The binder covers a long, mostly helical surface of the flagellar basal-body rod modification protein FlgD from Clostridiaceae, where hydrophobic side chains lie among polar ones. The starting design is an 85-residue minibinder with two helices joined by a loop.

Target sequence: MEVSKISNLNDIAMVSKKSDILDKDAFLKILTVQLRNQDPLNAKDNTEYIAQMAQFAALEQMQNLNANIQKLLISQRFTEGTMLIGKEVEIKVNDKVIKEIVNGVKVEANEVYIKTEGGMYKLDQVIGAGDVKIDKQDK

Starting binder: MNPIESFKEFLKPFQALLKKADALSKEVDDKGKDPNATLEELLDTIARLFQAFADMQKLVAEQLEKNKQFRKEILKEKGLPFHDN

Backbone model:
Amino acid sequence: MEVSKISNLNDIAMVSKKSDILDKDAFLKILTVQLRNQDPLNAKDNTEYIAQMAQFAALEQMQNLNANIQKLLISQRFTEGTMLIGKEVEIKVNDKVIKEIVNGVKVEANEVYIKTEGGMYKLDQVIGAGDVKIDKQDK
Amino acid sequence: MNPIESFKEFLKPFQALLKKADALSKEVDDKGKDPNATLEELLDTIARLFQAFADMQKLVAEQLEKNKQFRKEILKEKGLPFHDN
């Protein structure tokens, strides 16, 4: 294997691993340079290697996207918890349901907690909100 | 809609495109196809794959920002301080 081929392959691998942000233009630019410099006798080997590198780069980008989706999930739950501030909620603790007013919300260790006078509880433990507008109002 | 379920459905076509790229590489090996035409088809498939990934990353970033702005508005309405998280 020629030294130039090894260098180009390493450049592709470095671009695919370097960023959790989309760098497809840099990746495709490297592949385009490979195409332009192709010897016809080497084109098959380069095609196979580029396909394998694209698979590894795609896997890395899928892992990065999955991490960002996890951030989005936590962000949506943080927003849900924020909407509960000032409301009375039903919290399941073991086999019991308690009612508490939400005083704040906190994200810690990729979990969303609500703050109450009775302590901090995971948002996952909230099974209802006490402010049901449909049946609450009579005049 | 559940964001996790929506993301899982997005990933299925991405995985199919990845398998297509691998299959096209094997066609060069197995059938002696014109390497330049096969390489162009492979590069097109890879570009579409990465564009789909880029589009999804952009949607995630936009939703993260919208969530932050919405939390800011909620806290402002309640007279509470906003922390930039």
């Amino acid at each position: 294997m020629e030294v130039s081929k090894i260098s180009n392959l390493n450049d592709i691998a470095m671009v695919s691993k370097k960023s959790d942000i989309l760098d497809k233009d840099a990746f495709l630019k490297i592949l385009t340079v490979q195409l332009r410099n192709q010897d016809p006798l080497n084109a098959k080997d380069n095609t196979e290697y580029i396909a394998q590198m694209a698979q590894f780069a795609a896997l890395e980008q899928m892992q990065n996207l999955n991490a960002n989706i996890q951030k989005l999930l936590i962000s949506q739950r943080f927003t849900e918890g924020t909407m509960l501030i000032g409301k009375e909620v039903e919290i399941k603790v073991n086999d019991k349901v308690i009612k508490e007013i939400v005083n704040g919300v906190k994200v810690e260790a990729n979990e969303v907690y609500i703050k109450t006078e009775g302590g901090m509880y995971k948002l996952d433990q909230v099974i209802g909100a006490g402010d049901v507008k449909i049946d609450k109002q009579d005049k | 809609m559940n964001p996790i379920e929506s993301f899982k459905e997005f990933l299925k076509p991405f995985q199919a495109l990845l398998k297509k790229a691998d299959a096209l590489s094997k066609e060069v090996d197995d059938k002696g196809k014109d390497p330049n035409a096969t390489l162009e088809e492979l590069l097109d498939t890879i570009a579409r794959l990465f564009q789909a990934f880029a589009d999804m990353q952009k949607l995630v970033a936009e939703q993260l920002e919208k969530n932050k702005q919405f939390r800011k508005e909620i806290l402002k309405e309640k007279g509470l301080p906003f922390h930039d998280n």

All structures and binding outcomes here come from computation, not experiment. Each round changes the parent, the best design so far, and only changes predicted to improve it are carried forward. Changed residues belong to the binder, and the partners they touch belong to the target.

## Round 1: position 71

Q: Arg71, in the second helix, hydrogen-bonds to the target's Ser75 and Thr79 and lies against Phe78 and Thr82. What does R71K do?

A: It is predicted to be strongly deleterious, and no reliable binding arrangement emerges. Lysine keeps the charge, so arginine's reach and branched hydrogen-bonding group probably matter here.

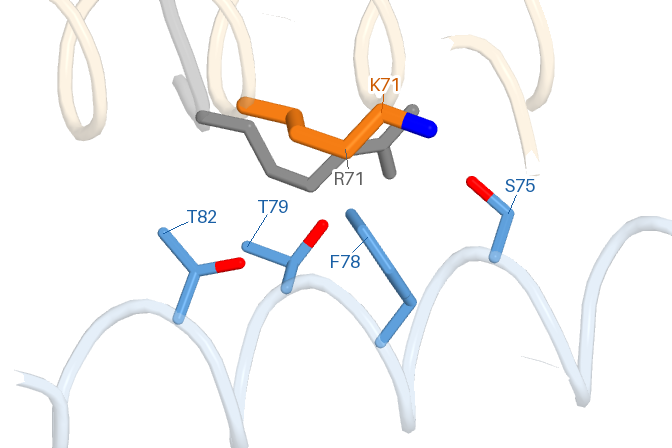
R71K, with the old side chain gray, the new one orange, and target Ser75, Phe78, Thr79 and Thr82 blue. Each close-up shows one of several predicted models, with close polar atoms joined by dashes; the text goes by what most predictions agree on, which may be fewer bonds.

## Round 2: position 6

Q: Ser6, in the first helix, has no lasting target contact. How does S6V fare?

A: The change is predicted to be neutral. Binder Pro3 gains contact with target Leu73, but valine itself finds no partner, which may be why it adds nothing.

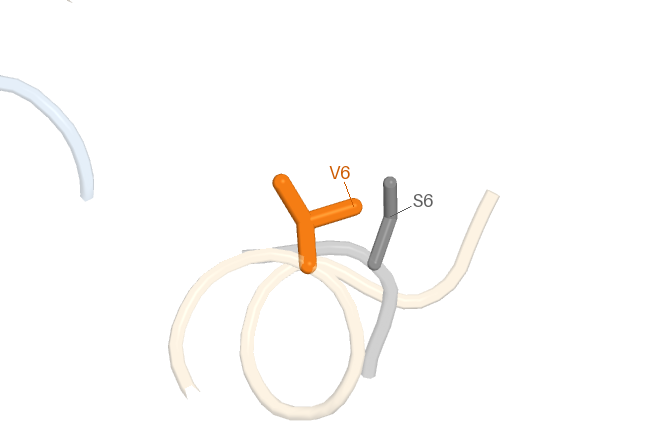
S6V, with no target residue near enough to draw.

## Round 3: position 56

Q: Met56 rests on target Leu65. What comes of enlarging it with M56W?

A: Predicted binding stays about level. Tryptophan touches the same leucine, so its extra surface apparently goes unused.

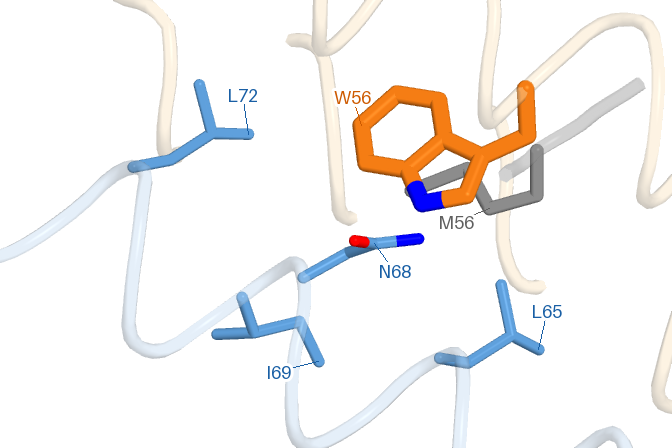
M56W beside target Leu65, Asn68, Ile69 and Leu72.

## Round 4: position 7

Q: Phe7 meets target Leu65 and Ile69. What happens when F7L removes the ring?

A: This is expected neither to help nor to hurt. Leucine keeps only Ile69, suggesting that a smaller hydrophobic group suffices while other binder residues cover Leu65.

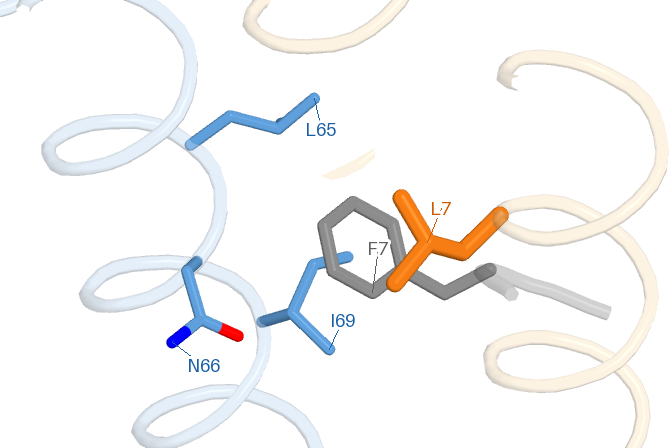
F7L near target Leu65, Asn66 and Ile69.

## Round 5: positions 36 and 60

Q: Loop residue Asn36 grazes target Gln38, and Val60 touches Asn68 and Leu72. What do N36Q and V60F do together?

A: The pair is predicted to be neutral. Gln36 has no steady partner, while Phe60 adds target Leu65 and Ile69. The binder already touches both, perhaps leaving little to gain.

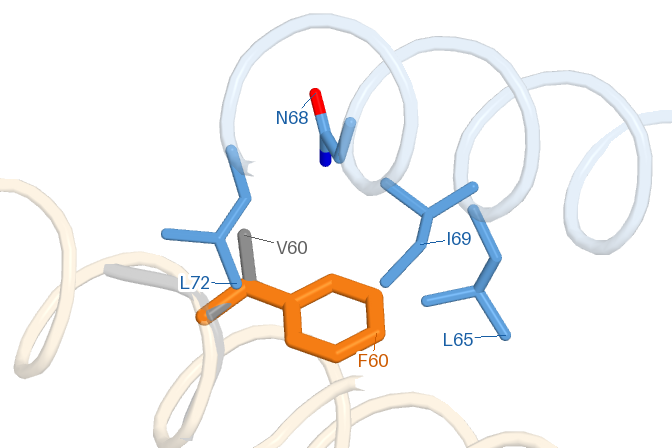
V60F among target Leu65, Asn68, Ile69 and Leu72.

## Round 6: position 47

Q: Ala47 sits against target Leu28. How is the hydroxyl of A47S received?

A: The variant is predicted to bind much like the parent. Serine only brushes Leu28, so this small contact seems to contribute little.

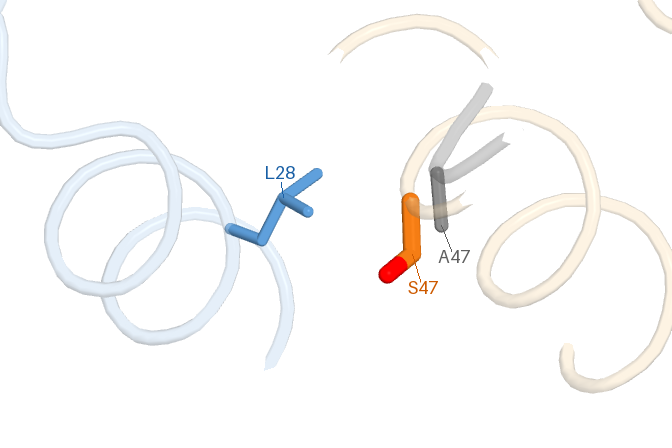
A47S next to target Leu28.

## Round 7: position 75

Q: Leu75, late in the second helix, touches target Thr82. What follows from L75F?

A: Little difference in binding is expected. Phenylalanine also reaches target Ile85 and Val105, but binder Lys78 loses its hydrogen bond to the Ile85 backbone. Gain and loss may cancel.

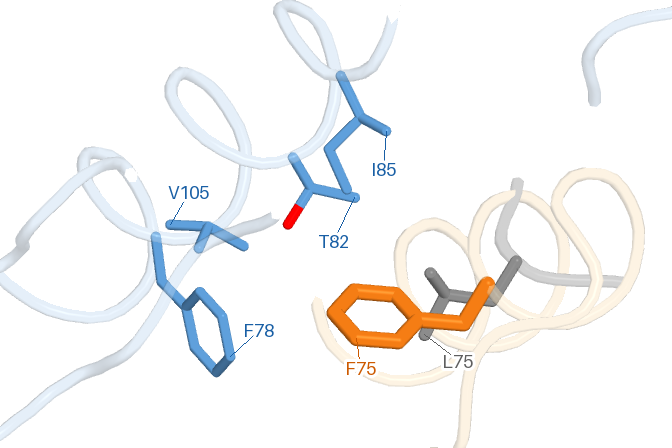
L75F with target Phe78, Thr82, Ile85 and Val105.

## Round 8: position 43

Q: Leu43 lies against target Leu31 and Leu35. Does L43F make a difference?

A: The predicted effect is neutral. The ring keeps Leu31 and gives up Leu35, so this patch appears to tolerate another hydrophobic shape.

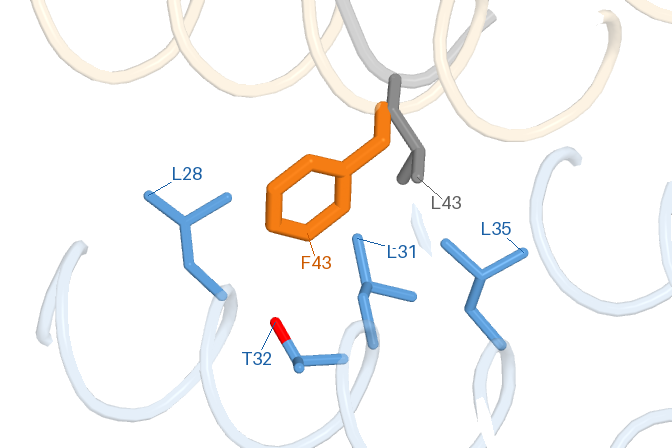
L43F facing target Leu28, Leu31, Thr32 and Leu35.

## Round 9: positions 8 and 21

Q: In the first helix, Lys8 lacks a steady partner and Ala21 just reaches target Ala51. What is the effect of K8E with A21V?

A: Together they are predicted to be beneficial, and both enter the parent. Val21 settles against Ala51, while Glu8 stays off the target. Valine may fill a gap, or the charge reversal may act at a distance; this round cannot separate them.

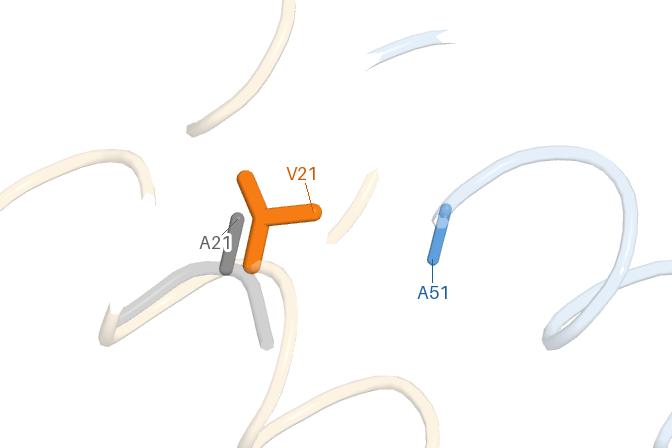
A21V opposite target Ala51.

## Round 10: position 13

Q: Pro13 lies within the first helix, without regular target contact. What does P13A bring?

A: The variant is predicted to bind better and becomes the parent. Ala13 has no partner either, but binder Pro3, Phe7 and Phe10 gain target Leu72, Leu65 and Met62, respectively. Proline cannot donate a helical hydrogen bond, so alanine plausibly lets a more regular helix seat itself.

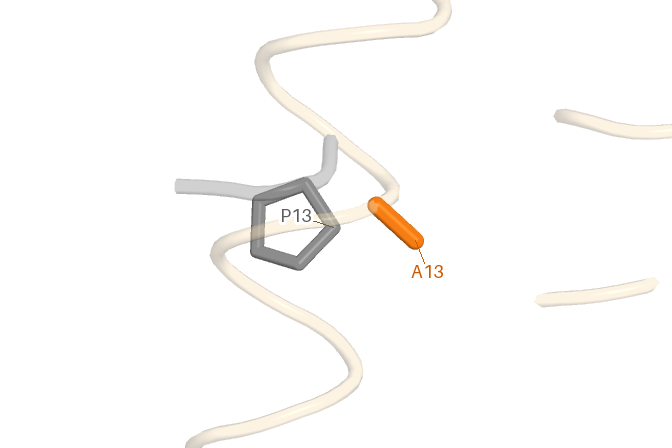
P13A, with no target residue in drawing range.

## Round 11: position 64

Q: Leu64 contacts target Leu72. How does the more flexible side chain of L64M compare?

A: It is predicted to be neutral. Methionine keeps Leu72 and adds Lys71, apparently doing the same hydrophobic job.

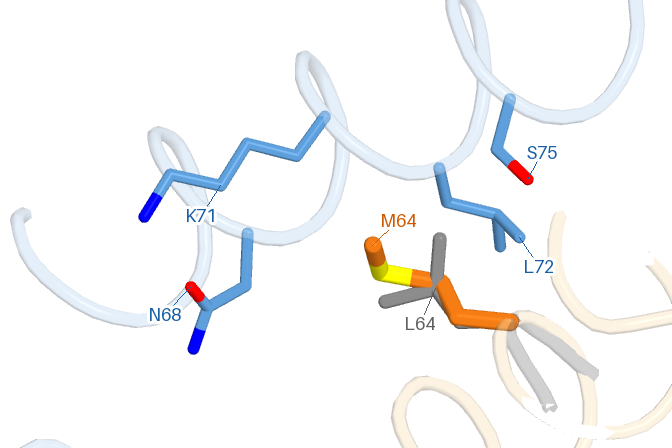
L64M alongside target Asn68, Lys71, Leu72 and Ser75.

## Round 12: positions 7 and 46

Q: Phe7 touches target Leu65 and Ile69, and Ile46 touches Leu31 and Ala54. What about F7M with I46M?

A: The combination is expected to hurt. Met7 retains only Ile69, and Met46 only Ala54. Flexible chains may fill these sites less well. F7L shed Leu65 harmlessly in an earlier parent, which casts suspicion on I46M without isolating it.

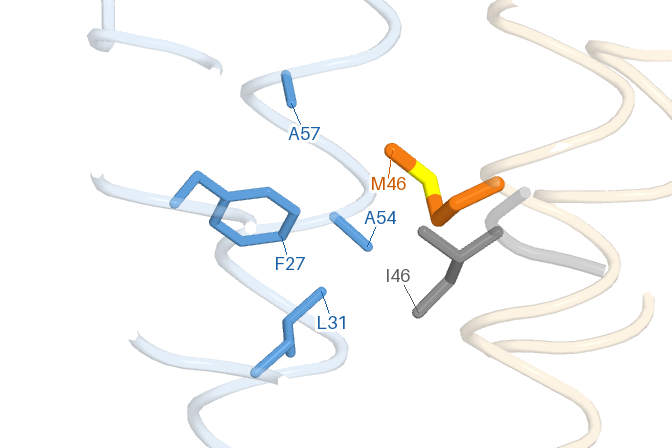
I46M amid target Phe27, Leu31, Ala54 and Ala57.

## Round 13: position 58

Q: Lys58 makes no persistent target contact. Does reversing its charge with K58E matter?

A: Predicted binding hardly moves. Glutamate also lacks a partner, so the target seems indifferent to this charge.

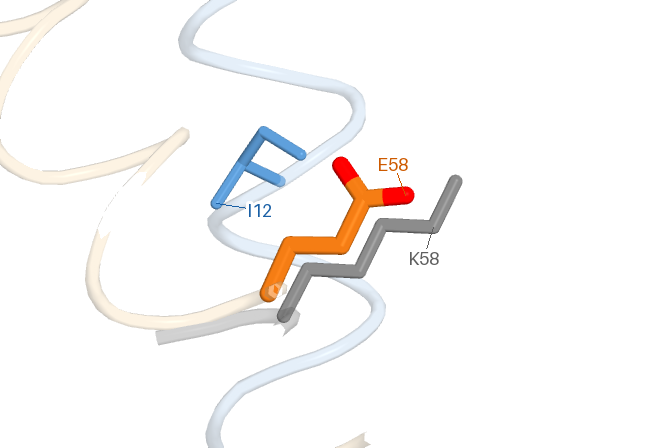
K58E with target Ile12.

## Round 14: positions 21 and 53

Q: Val21 meets target Ala51, while Phe53 spans Ala58, Gln61, Met62 and Leu65. Where do V21A and F53I lead?

A: Their joint effect is predicted to be neutral. Ala21 touches target Gln55, and Ile53 keeps Ala58 and Gln61. New contacts elsewhere, including binder Leu42 with target Ala51, may offset the losses.

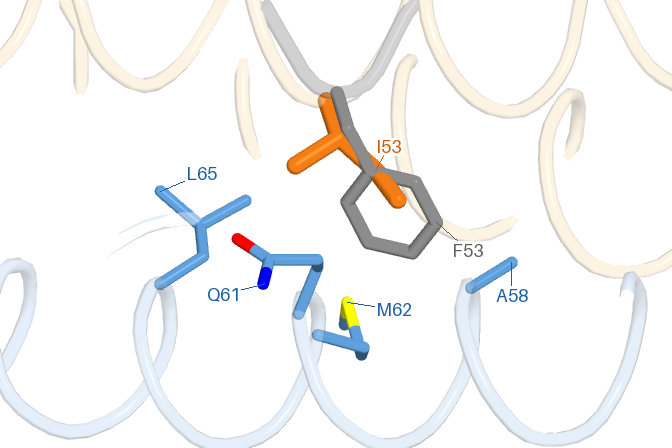
F53I against target Ala58, Gln61, Met62 and Leu65.

## Round 15: positions 57 and 64

Q: Gln57 touches target Leu65 and hydrogen-bonds to Asn68, and Leu64 rests on Leu72. How do Q57W and L64Q fare?

A: This variant is predicted to bind worse. Trp57 contacts target Ile21, Asn64 and Leu65 but lacks the Asn68 bond, and Gln64 puts a polar side chain against Leu72. Either could be responsible.

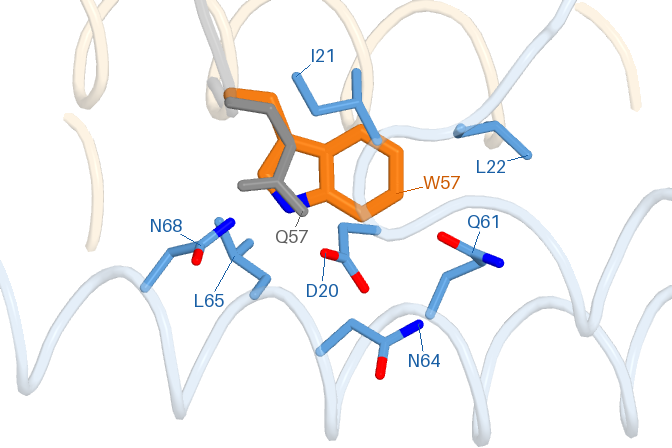
Q57W with nearby target residues including Ile21, Asn64, Leu65 and Asn68.

## Round 16: positions 10 and 64

Q: Phe10 covers target Met62 and Leu65, and Leu64 meets Leu72. What results from F10M with L64M?

A: The pair is predicted to be deleterious. Met10 loses Met62, while Met64 again adds Lys71. Since L64M alone is neutral in this parent, losing the Phe10 ring is the likelier cause.

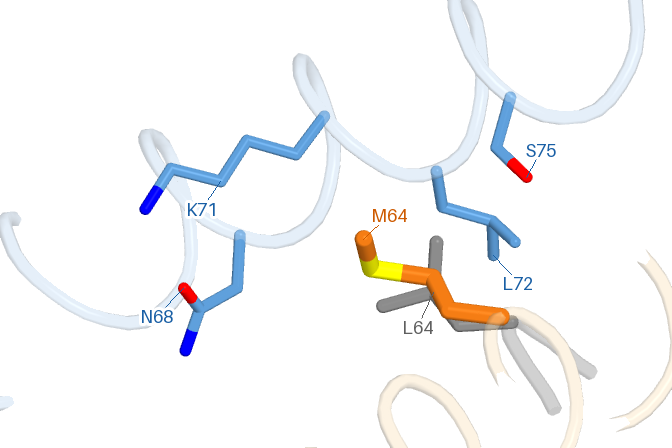
L64M near target Asn68, Lys71, Leu72 and Ser75.

## Round 17: position 17

Q: Leu17, in the first helix, has no consistent target partner. What does the polar replacement L17Q do?

A: It is expected to help, and it joins the parent. Gln17 makes no steady contact either, but the binder shifts on the target. Binder Pro3 leaves Leu72 for Thr79 and Met83, and its backbone hydrogen-bonds to Gln76; binder Phe7 leaves Leu65 and Ile69. The new seating may underlie the gain, though the contacts do not explain how glutamine brings it about.

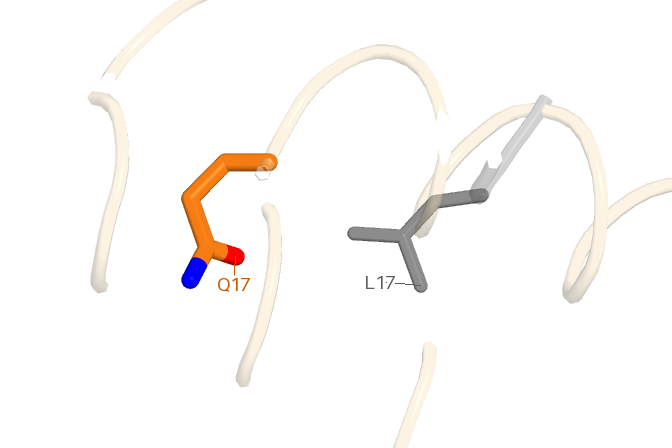
L17Q, with the old binder overlaid on the new pose and no target residue close enough to draw.

## Round 18: positions 3 and 77

Q: Pro3 now engages target Gln76, Thr79 and Met83, whereas Glu77 has no regular partner. What happens with P3I and E77L?

A: Binding is predicted to be far worse. Ile3 touches Leu72 instead, and Leu77 stays off the target. The binder shifts again, returning its Phe7 to target Leu65 and Ile69. Losing the proline's contacts is a plausible cause, but E77L may share the blame.

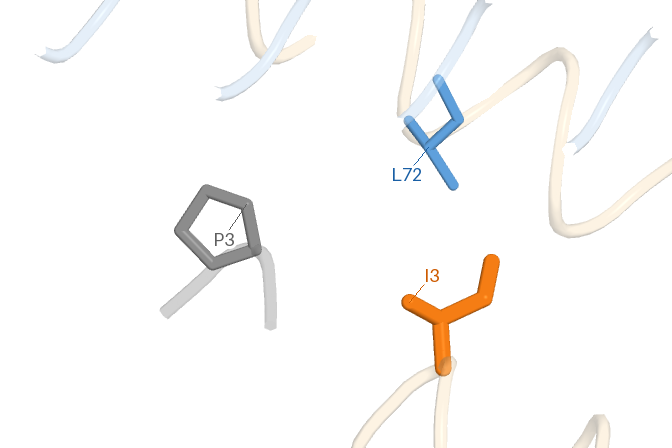
P3I near target Leu72, with the old binder overlaid on the new pose.

## Round 19: position 50

Q: Phe50 reaches target Lys24, Phe27, Ala57, Ala58 and Gln61. What is the outcome of F50L?

A: It is predicted to be neutral. Leucine keeps Lys24 and Phe27, drops the others and gains Leu22, suggesting that hydrophobic contact near Phe27 is enough.

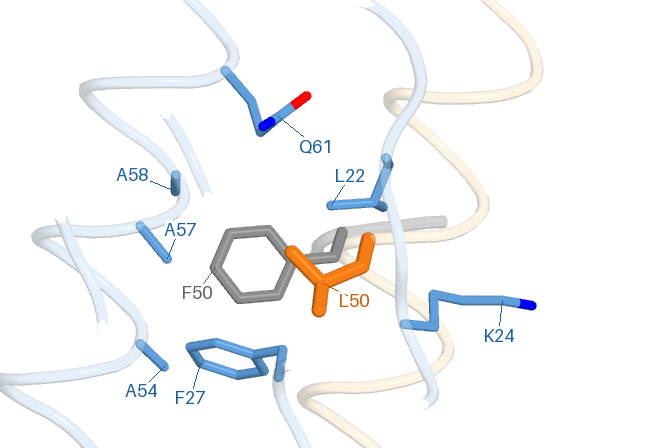
F50L with target residues including Leu22, Lys24, Phe27 and Gln61.

## What the target wants

The best design carries K8E, P13A, L17Q and A21V, and is predicted to bind far better than the start.

Final binder: MNPIESFEEFLKAFQAQLKKVDALSKEVDDKGKDPNATLEELLDTIARLFQAFADMQKLVAEQLEKNKQFRKEILKEKGLPFHDN

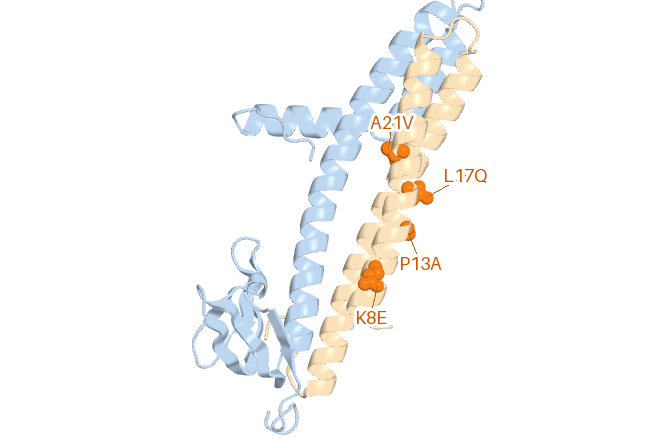
The final complex, with the target pale blue, the binder pale orange and side chains differing from the start as orange spheres.

The predictions favor a long hydrophobic face on the binder's second helix. Leu39, Leu43, Ile46 and Phe50 cover the target patch around Phe27, Leu31 and Leu35, while binder Phe53, Met56, Val60 and Leu64 follow the target helix from Ala58 to Leu72. Several of these positions accept other hydrophobic shapes, but extra bulk brings no predicted gain. Polar side chains meet the target's polar sites: binder Gln57 bonds to Asn68, Asn67 to Ser75 and Gln76, and Arg71 to Ser75 and Thr79.

In the binder's first helix, the predictions favor keeping Pro3 and an aromatic Phe10, with Glu8 and Val21 as a pair. They also favor Ala13 and Gln17, which seem to influence seating without steady contacts of their own. They argue against lysine at 71, methionines at both 7 and 46, and the combinations Q57W with L64Q and P3I with E77L.